An arginine on a strand of the target, an RNA-binding S4 domain-containing protein from Sphingomonadales, gave this site its character. Together with a second arginine in a nearby loop, it formed a positive patch beside a histidine and a stretch of nonpolar side chains. The binder was a helical miniprotein of 80 residues. All structures and binding outcomes described here were computational predictions, and none was measured.

Target sequence: MTSQPVAPAVASLRIDRLLWMLRLAASRGAAQDIVATGHVRRNGQRVTRMAQPVCAGDVLTVPVGRSIRVIALDSLPARRGPAAEAQSHYRDLANHTQEKPIA

Starting binder: QEKLESMVEADEQALAIYADIFKNAPPKFKRLGMKIVKGIQKDMRLFFKHKKDLKLAKKYVRKIDKKFRKIKKLYFKLQQ

This is the structural model for those sequences.
């Protein structure tokens, strides 16, 4: 059981929920499978727990398909929205462009 | 054991991304970032050389982990 913070805490989301909301995983089950690979890092630290909190400012290493993506999380999504909304929350460090030619 | 190997192989892909970022960074960040990149590359070579010795392989994985935390901190400073 975790107590709630007394002072204002930095907002966070579980990494499995975050991956789903950002459309980096098609389902929460797929997000959990991604974490189970042992390939996920948060701020350089291996992630072993599905419930690992992630915050704005974090850098995540995530397997997506057959590739590894490194993303900088600029803000937390409030929901699983359309693809453009999801993408507005992070920058992909492999291809650091503000606008992509295809949605 | 084979899980550790797949984890380090995934790390190689992530490291390439950081290497590209710092190779193109301003001179101070390029120097500091590429030093960390080379340190990780050395730890990866030693991991693969000694991967059949589980205790030693885990030691190099921990060294790699520590340096990934360092390179992320440097990336954060680059963004400021």
């Amino acid at each position: 059981m975790t107590s709630q913070p007394v002072a204002p805490a930095v907002a966070s989301l579980r990494i499995d929920r975050l991956l789903w909301m950002l459309r980096l995983a098609a389902s929460r089950g797929a997000a959990q499978d991604i974490v189970a690979t042992g390939h996920v890092r948060r701020n350089g630290q291996r992630v072993t727990r599905m419930a690992q909190p992630v915050c704005a400012g974090d850098v995540l290493t995530v397997p997506v398909g057959r590739s590894i993506r490194v993303i900088a999380l600029d803000s937390l999504p409030a929901r699983r929205g359309p693809a453009a909304e999801a993408q507005s929350h992070y920058r992909d460090l492999a291809n650091h462009t503000q606008e992509k030619p295809i949605a | 054991q084979e899980k550790l190997e797949s984890m380090v192989e995934a790390d190689e892909q992530a490291l390439a991304i950081y290497a590209d970022i710092f190779k193109n960074a301003p001179p101070k960040f390029k120097r500091l970032g590429m030093k960390i990149v080379k340190g990780i590359q050395k730890d990866m070579r030693l991991f693969f050389k000694h991967k059949k010795d589980l205790k030693l392989a885990k030691k190099y994985v921990r060294k790699i982990d520590k340096k990934f935390r360092k390179i992320k901190k440097l990336y954060f400073k680059l963004q400021q």

The binder faced the target with helices 1 and 3. Each design made one substitution in the current lead, initially this starting binder, and was compared with it.

The first design, Ile64→Leu, changed a helix 3 residue that only grazed the target's Arg41. It was expected to reduce affinity sharply. The binder docked differently, with leucine brushing target His96, though so slight an original contact did not explain the loss.

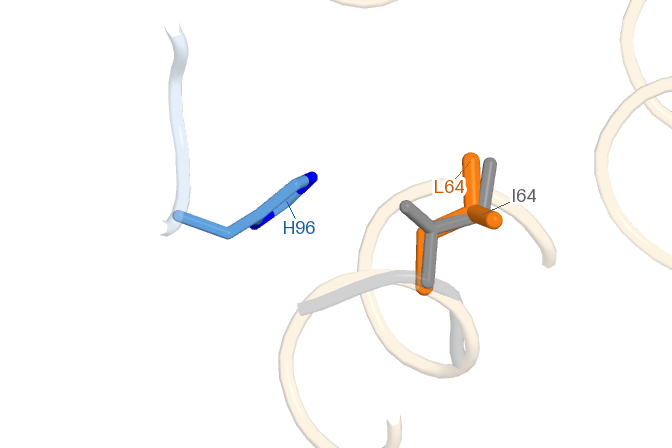
Ile64→Leu near target His96, with the old side chain in gray, the new one in orange and the target in blue. Dashes in these pictures mark polar contacts in a single prediction; some don't hold up in repeat predictions, and the text doesn't count them.

Met7→Leu altered a helix 1 side chain that lay against the target's Gly38, His39 and Arg46. Predicted affinity fell steeply. Leucine met target Ala94 in a different binding arrangement, suggesting that the flexible methionine helped seat the starting binder.

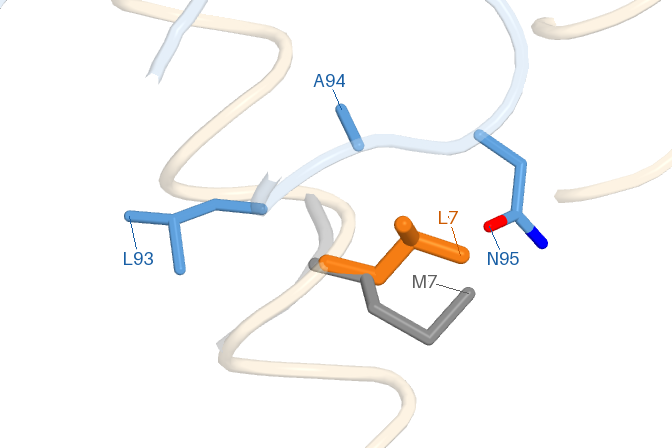
Met7→Leu with target Leu93, Ala94 and Asn95.

Gln13→Trp replaced a helix 1 glutamine that touched target Ile68 and hydrogen-bonded to its backbone. This was expected to reduce affinity. The binder shifted, placing tryptophan against target Val59 and Val70. A hydrogen bond constrains direction as well as distance, and nonpolar bulk probably could not supply the same alignment.

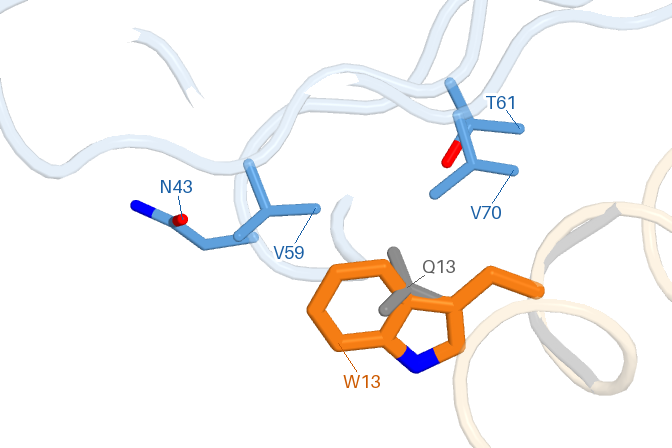
Gln13→Trp with target Asn43, Val59, Thr61 and Val70.

In Asp11→Tyr, helix 1 exchanged the aspartate that formed salt bridges with target Arg41 and Arg46. The prediction was for reduced affinity. Tyrosine settled against target Ala94 and Thr97 in another pose, plausibly because a neutral ring could not complement the paired positive charges.

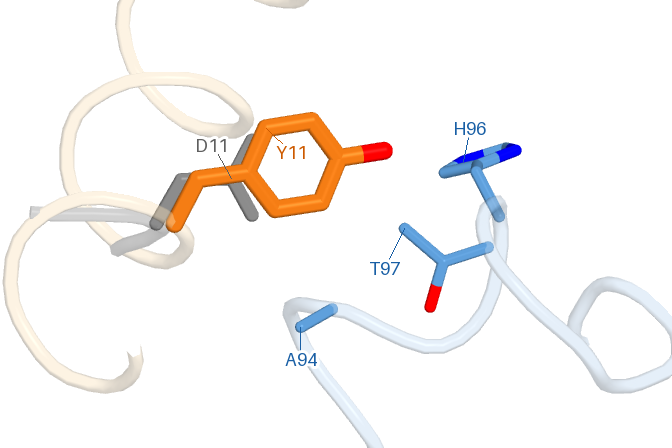
Asp11→Tyr with target Ala94, His96 and Thr97.

Ala14→Phe enlarged a helix 1 residue in faint contact with target Thr61, Ile68 and Val70. A large drop in affinity was expected, and no reliable binding arrangement emerged. The space above those strand residues may have been too shallow for a ring.

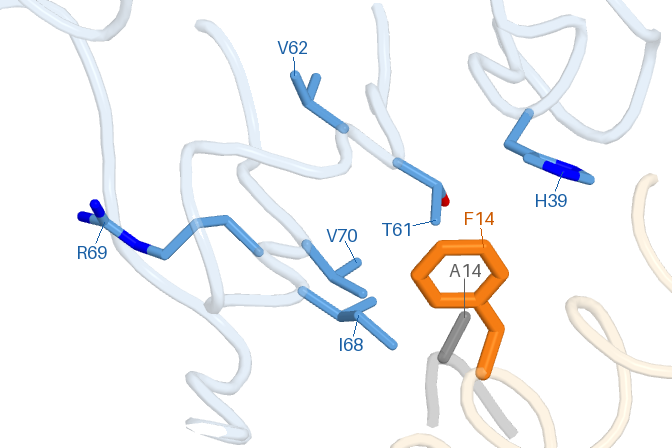
Ala14→Phe with target residues including Thr61, Ile68 and Val70.

Asp20→Asn neutralized a helix 1 residue that had no consistent contact with the target. It was expected to enhance affinity, and this design became the current lead. Asparagine also lacked a steady partner, so the contacts left the gain unexplained.

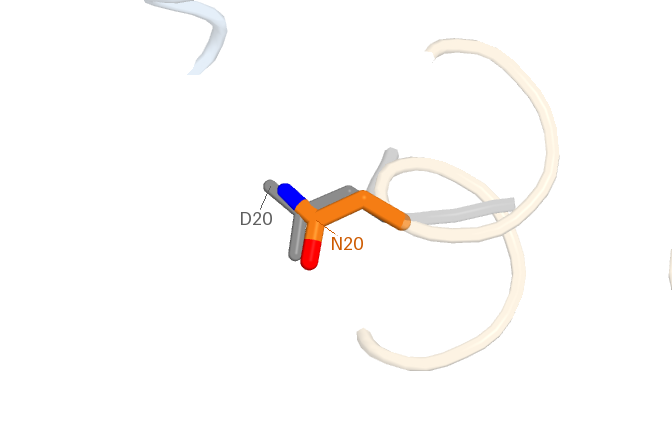
Asp20→Asn, with no target residue near enough to be drawn.

Met7→Arg put a positive charge where methionine had rested on target Gly38, His39 and Arg46. Computed affinity was greatly reduced, and the binder could not be placed with confidence. Repulsion from the target's arginines was a likely cause.

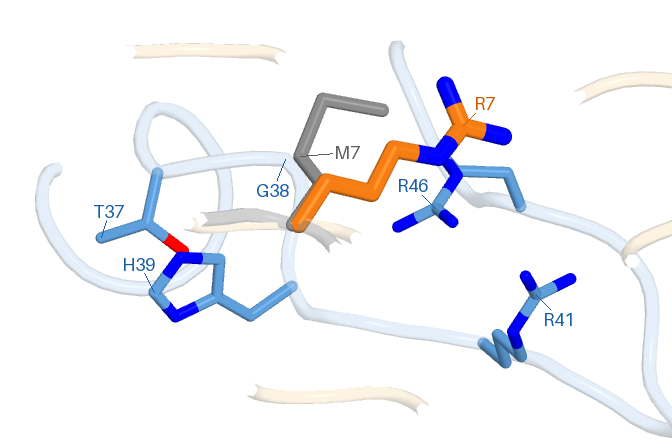
Met7→Arg with target Gly38, His39, Arg41 and Arg46.

Gln13→Leu swapped the amide bonded to the backbone of target Ile68 for a hydrocarbon of similar size. The substitution was expected to reduce affinity severely. Leucine still touched Ile68, but its side chain could not form a hydrogen bond. Taken with the tryptophan result, this pointed to that bond as glutamine's main contribution.

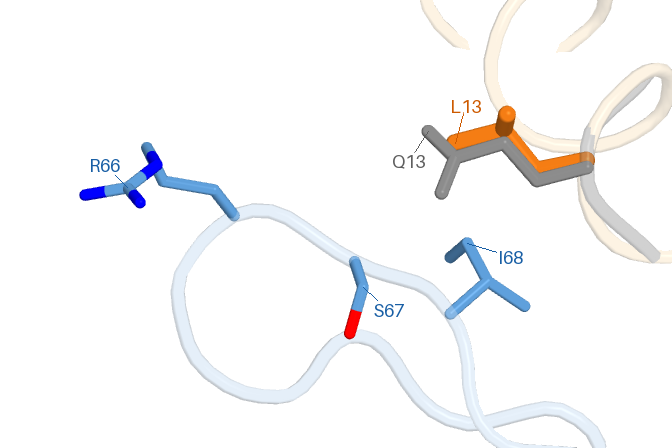
Gln13→Leu with target Arg66, Ser67 and Ile68.

Met7→Asp brought a negative charge to methionine's place beside target Gly38, His39 and Arg46. Expected affinity dropped far below that of the current lead. Aspartate hydrogen-bonded to His39 and touched Arg46, but the binder lost the bond from Lys3 to the backbone of target Ala36, along with the backbone hydrogen bond between its Ser6 and His39. Opposite charge apparently could not make up for lost nonpolar packing on this loop.

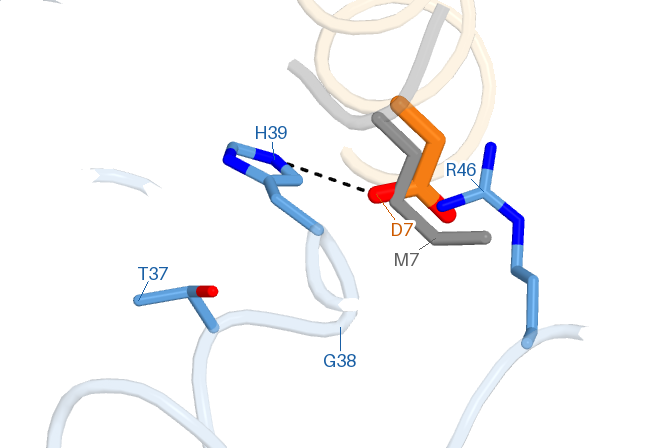
Met7→Asp with target Thr37, Gly38, His39 and Arg46.

Ser6→Ala removed the hydroxyl from a helix 1 residue hydrogen-bonded to target His39. A reduction in affinity was predicted. Alanine scarcely reached the histidine, while binder Lys3 lost its bond to target Ala36 and binder Met7 left target Gly38. The serine seemed to steady this whole end of the helix.

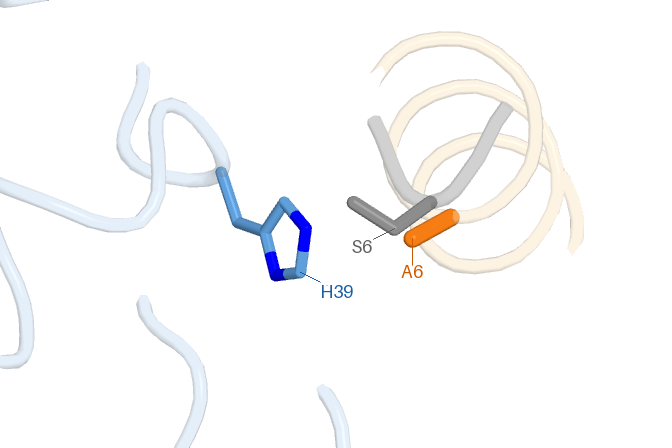
Ser6→Ala with target His39.

Ala14→His set a polar ring where alanine had skimmed target Thr61, Ile68 and Val70. It was expected to reduce affinity greatly, and it gave no dependable pose. Since histidine and phenylalanine fared alike, size looked more important here than polarity.

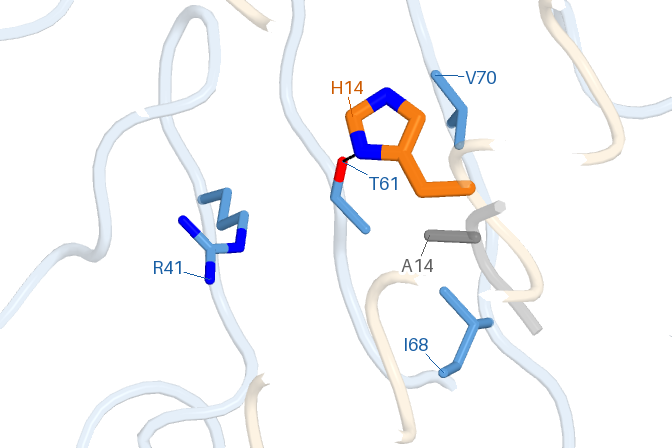
Ala14→His with target Arg41, Thr61, Ile68 and Val70.

Farther along helix 1, Ile17→Met changed the residue nestled against target Val70, Leu93 and Ala94. Modelled affinity fell heavily, and the binder's placement became uncertain. Both side chains are nonpolar, so this patch probably favored the branched, less flexible shape of isoleucine.

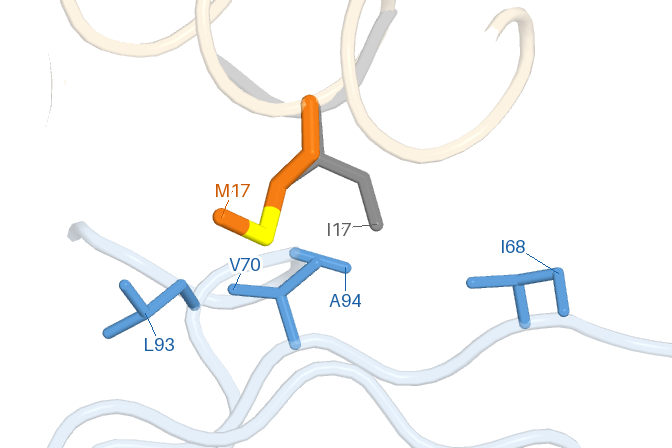
Ile17→Met with target Ile68, Val70, Leu93 and Ala94.

Ala10→Tyr extended a helix 1 side chain that sat against target His39 and Ile68. The expected result was a large reduction in affinity. Tyrosine kept both partners, reached target Pro63 and Ser67, and hydrogen-bonded to the backbone of target Gly65. Binder Gln13 also gained contacts with target Arg66 and Ser67, but binder Ser6 lost its backbone hydrogen bond with His39. The added contacts may have come at the cost of the helix's close fit.

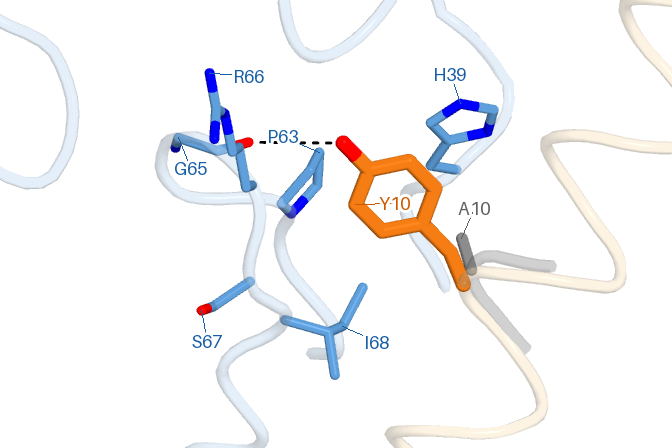
Ala10→Tyr with target His39, Pro63, Gly65, Ser67 and Ile68.

On helix 3, Asp65→Gly removed the other carboxylate paired with target Arg41 and Arg46. This was expected to reduce affinity sharply, and no convincing complex was predicted. Loss of the salt bridges was the simplest explanation, although glycine might also have loosened the helix.

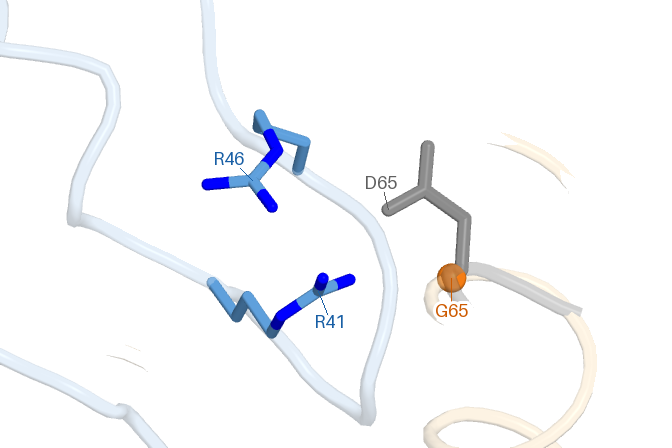
Asp65→Gly with target Arg41 and Arg46.

Ala14→Ile introduced a branched hydrocarbon at the light contact with target Thr61, Ile68 and Val70. Predicted affinity was much reduced, with no trustworthy pose. Every larger residue tried here had behaved this way, suggesting that alanine's sparse contacts did not mean there was room to fill.

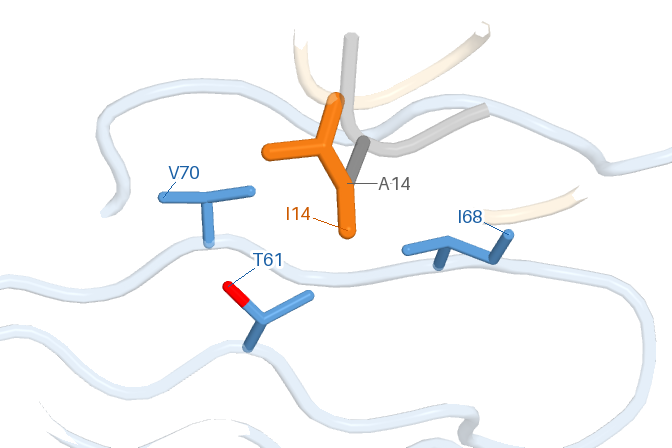
Ala14→Ile with target Thr61, Ile68 and Val70.

Arg69→Val shortened and neutralized a helix 3 residue lying against target Gly44 and Gln45. Enhanced affinity was expected, and the substitution joined Asn20 in the current lead. Valine kept both contacts, so the benefit may have come from shedding a flexible, positive side chain near the target's arginines.

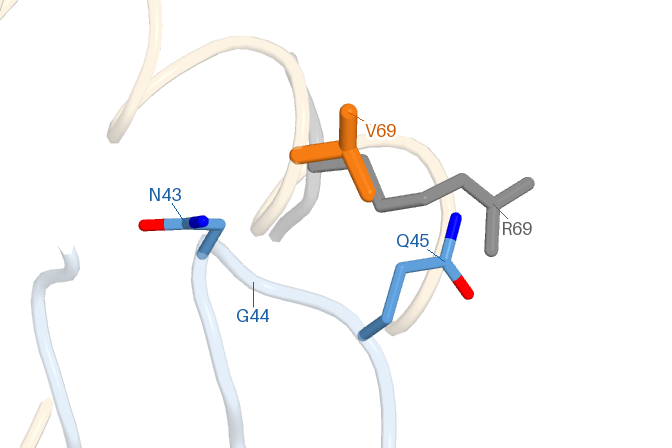
Arg69→Val with target Asn43, Gly44 and Gln45.

One helical turn away, Lys72→Val replaced a lysine that hydrogen-bonded to target Asn43 and touched both it and Val59. This design was expected to enhance affinity and became the current lead. Valine gave up the hydrogen bond and lay against target Asn43 and Gly44, while binder Phe76 gained contacts with Asn43 and Val59. The shorter side chain probably let that neighboring ring reach the surface.

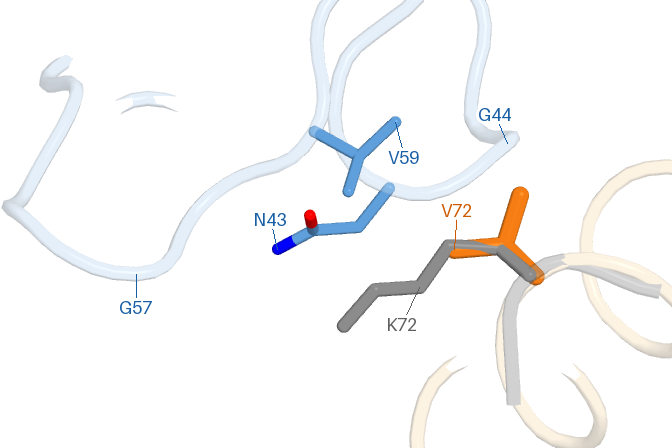
Lys72→Val with target Asn43, Gly44, Gly57 and Val59.

Leu54→Lys added a charge at a helix 3 position with no regular target partner. Expected affinity was essentially unchanged, and the current lead was kept. Lysine made no lasting contact either, consistent with a position outside the interface.

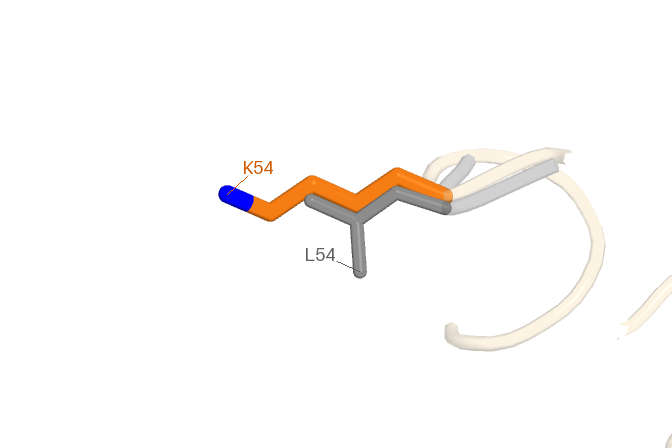
Leu54→Lys, with no target residue near enough to be drawn.

Met7→Leu was then made in the current lead, where methionine still contacted target Gly38, His39 and Arg46. Predicted affinity stayed about the same, and the substitution was not carried forward. Leucine held on to Gly38 and Arg46, although the backbone hydrogen bonds linking binder Lys3 to target Ala36 and binder Ser6 to His39 disappeared. The same substitution had been very costly in the starting binder, so the retained changes may together have made the interface more tolerant.

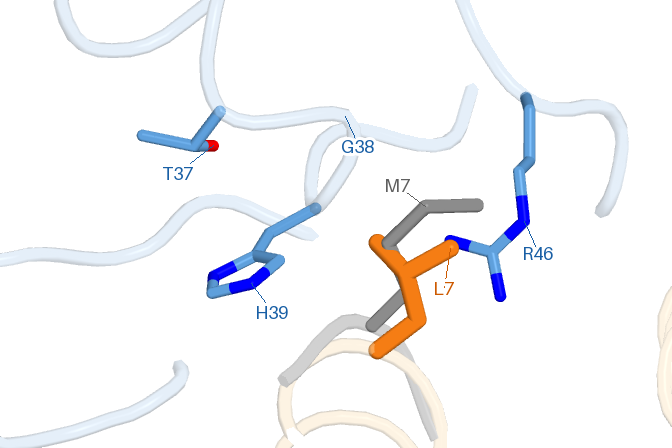
Met7→Leu with target Thr37, Gly38, His39 and Arg46.

The best design overall carried Asp20→Asn/Arg69→Val/Lys72→Val. This combination was expected to enhance affinity greatly over the start, and its interface was predicted with confidence.

Final binder: QEKLESMVEADEQALAIYANIFKNAPPKFKRLGMKIVKGIQKDMRLFFKHKKDLKLAKKYVRKIDKKFVKIVKLYFKLQQ

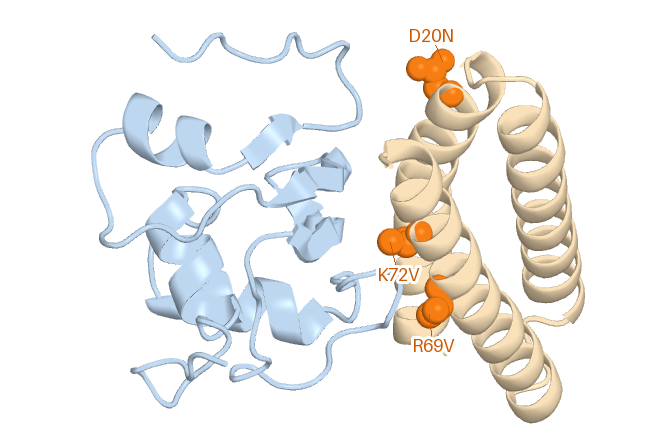
The final complex, with the target in pale blue, the binder in pale orange and the side chains that differ from the start as orange spheres.

Taken together, the predictions favored a binder that met the target's Arg41 and Arg46 with aspartates at positions 11 and 65. On helix 1, they favored hydrogen bonds from Ser6 to target His39 and from Gln13 to the backbone of target Ile68, small alanines at 10 and 14, and isoleucine at 17 on the nonpolar patch. Position 7 did best with an uncharged, nonpolar side chain, methionine being more dependable than leucine. On helix 3, compact valines at 69 and 72 outperformed long, basic residues, with Phe68, Tyr75 and Phe76 providing aromatic contacts around them. Binder Asn20 and Ile64 were also preferred, for reasons the contacts did not reveal. The changes to avoid were added bulk at 10 or 14, either charge at 7, and removal of the groups that formed salt bridges or hydrogen bonds at 6, 11, 13 and 65.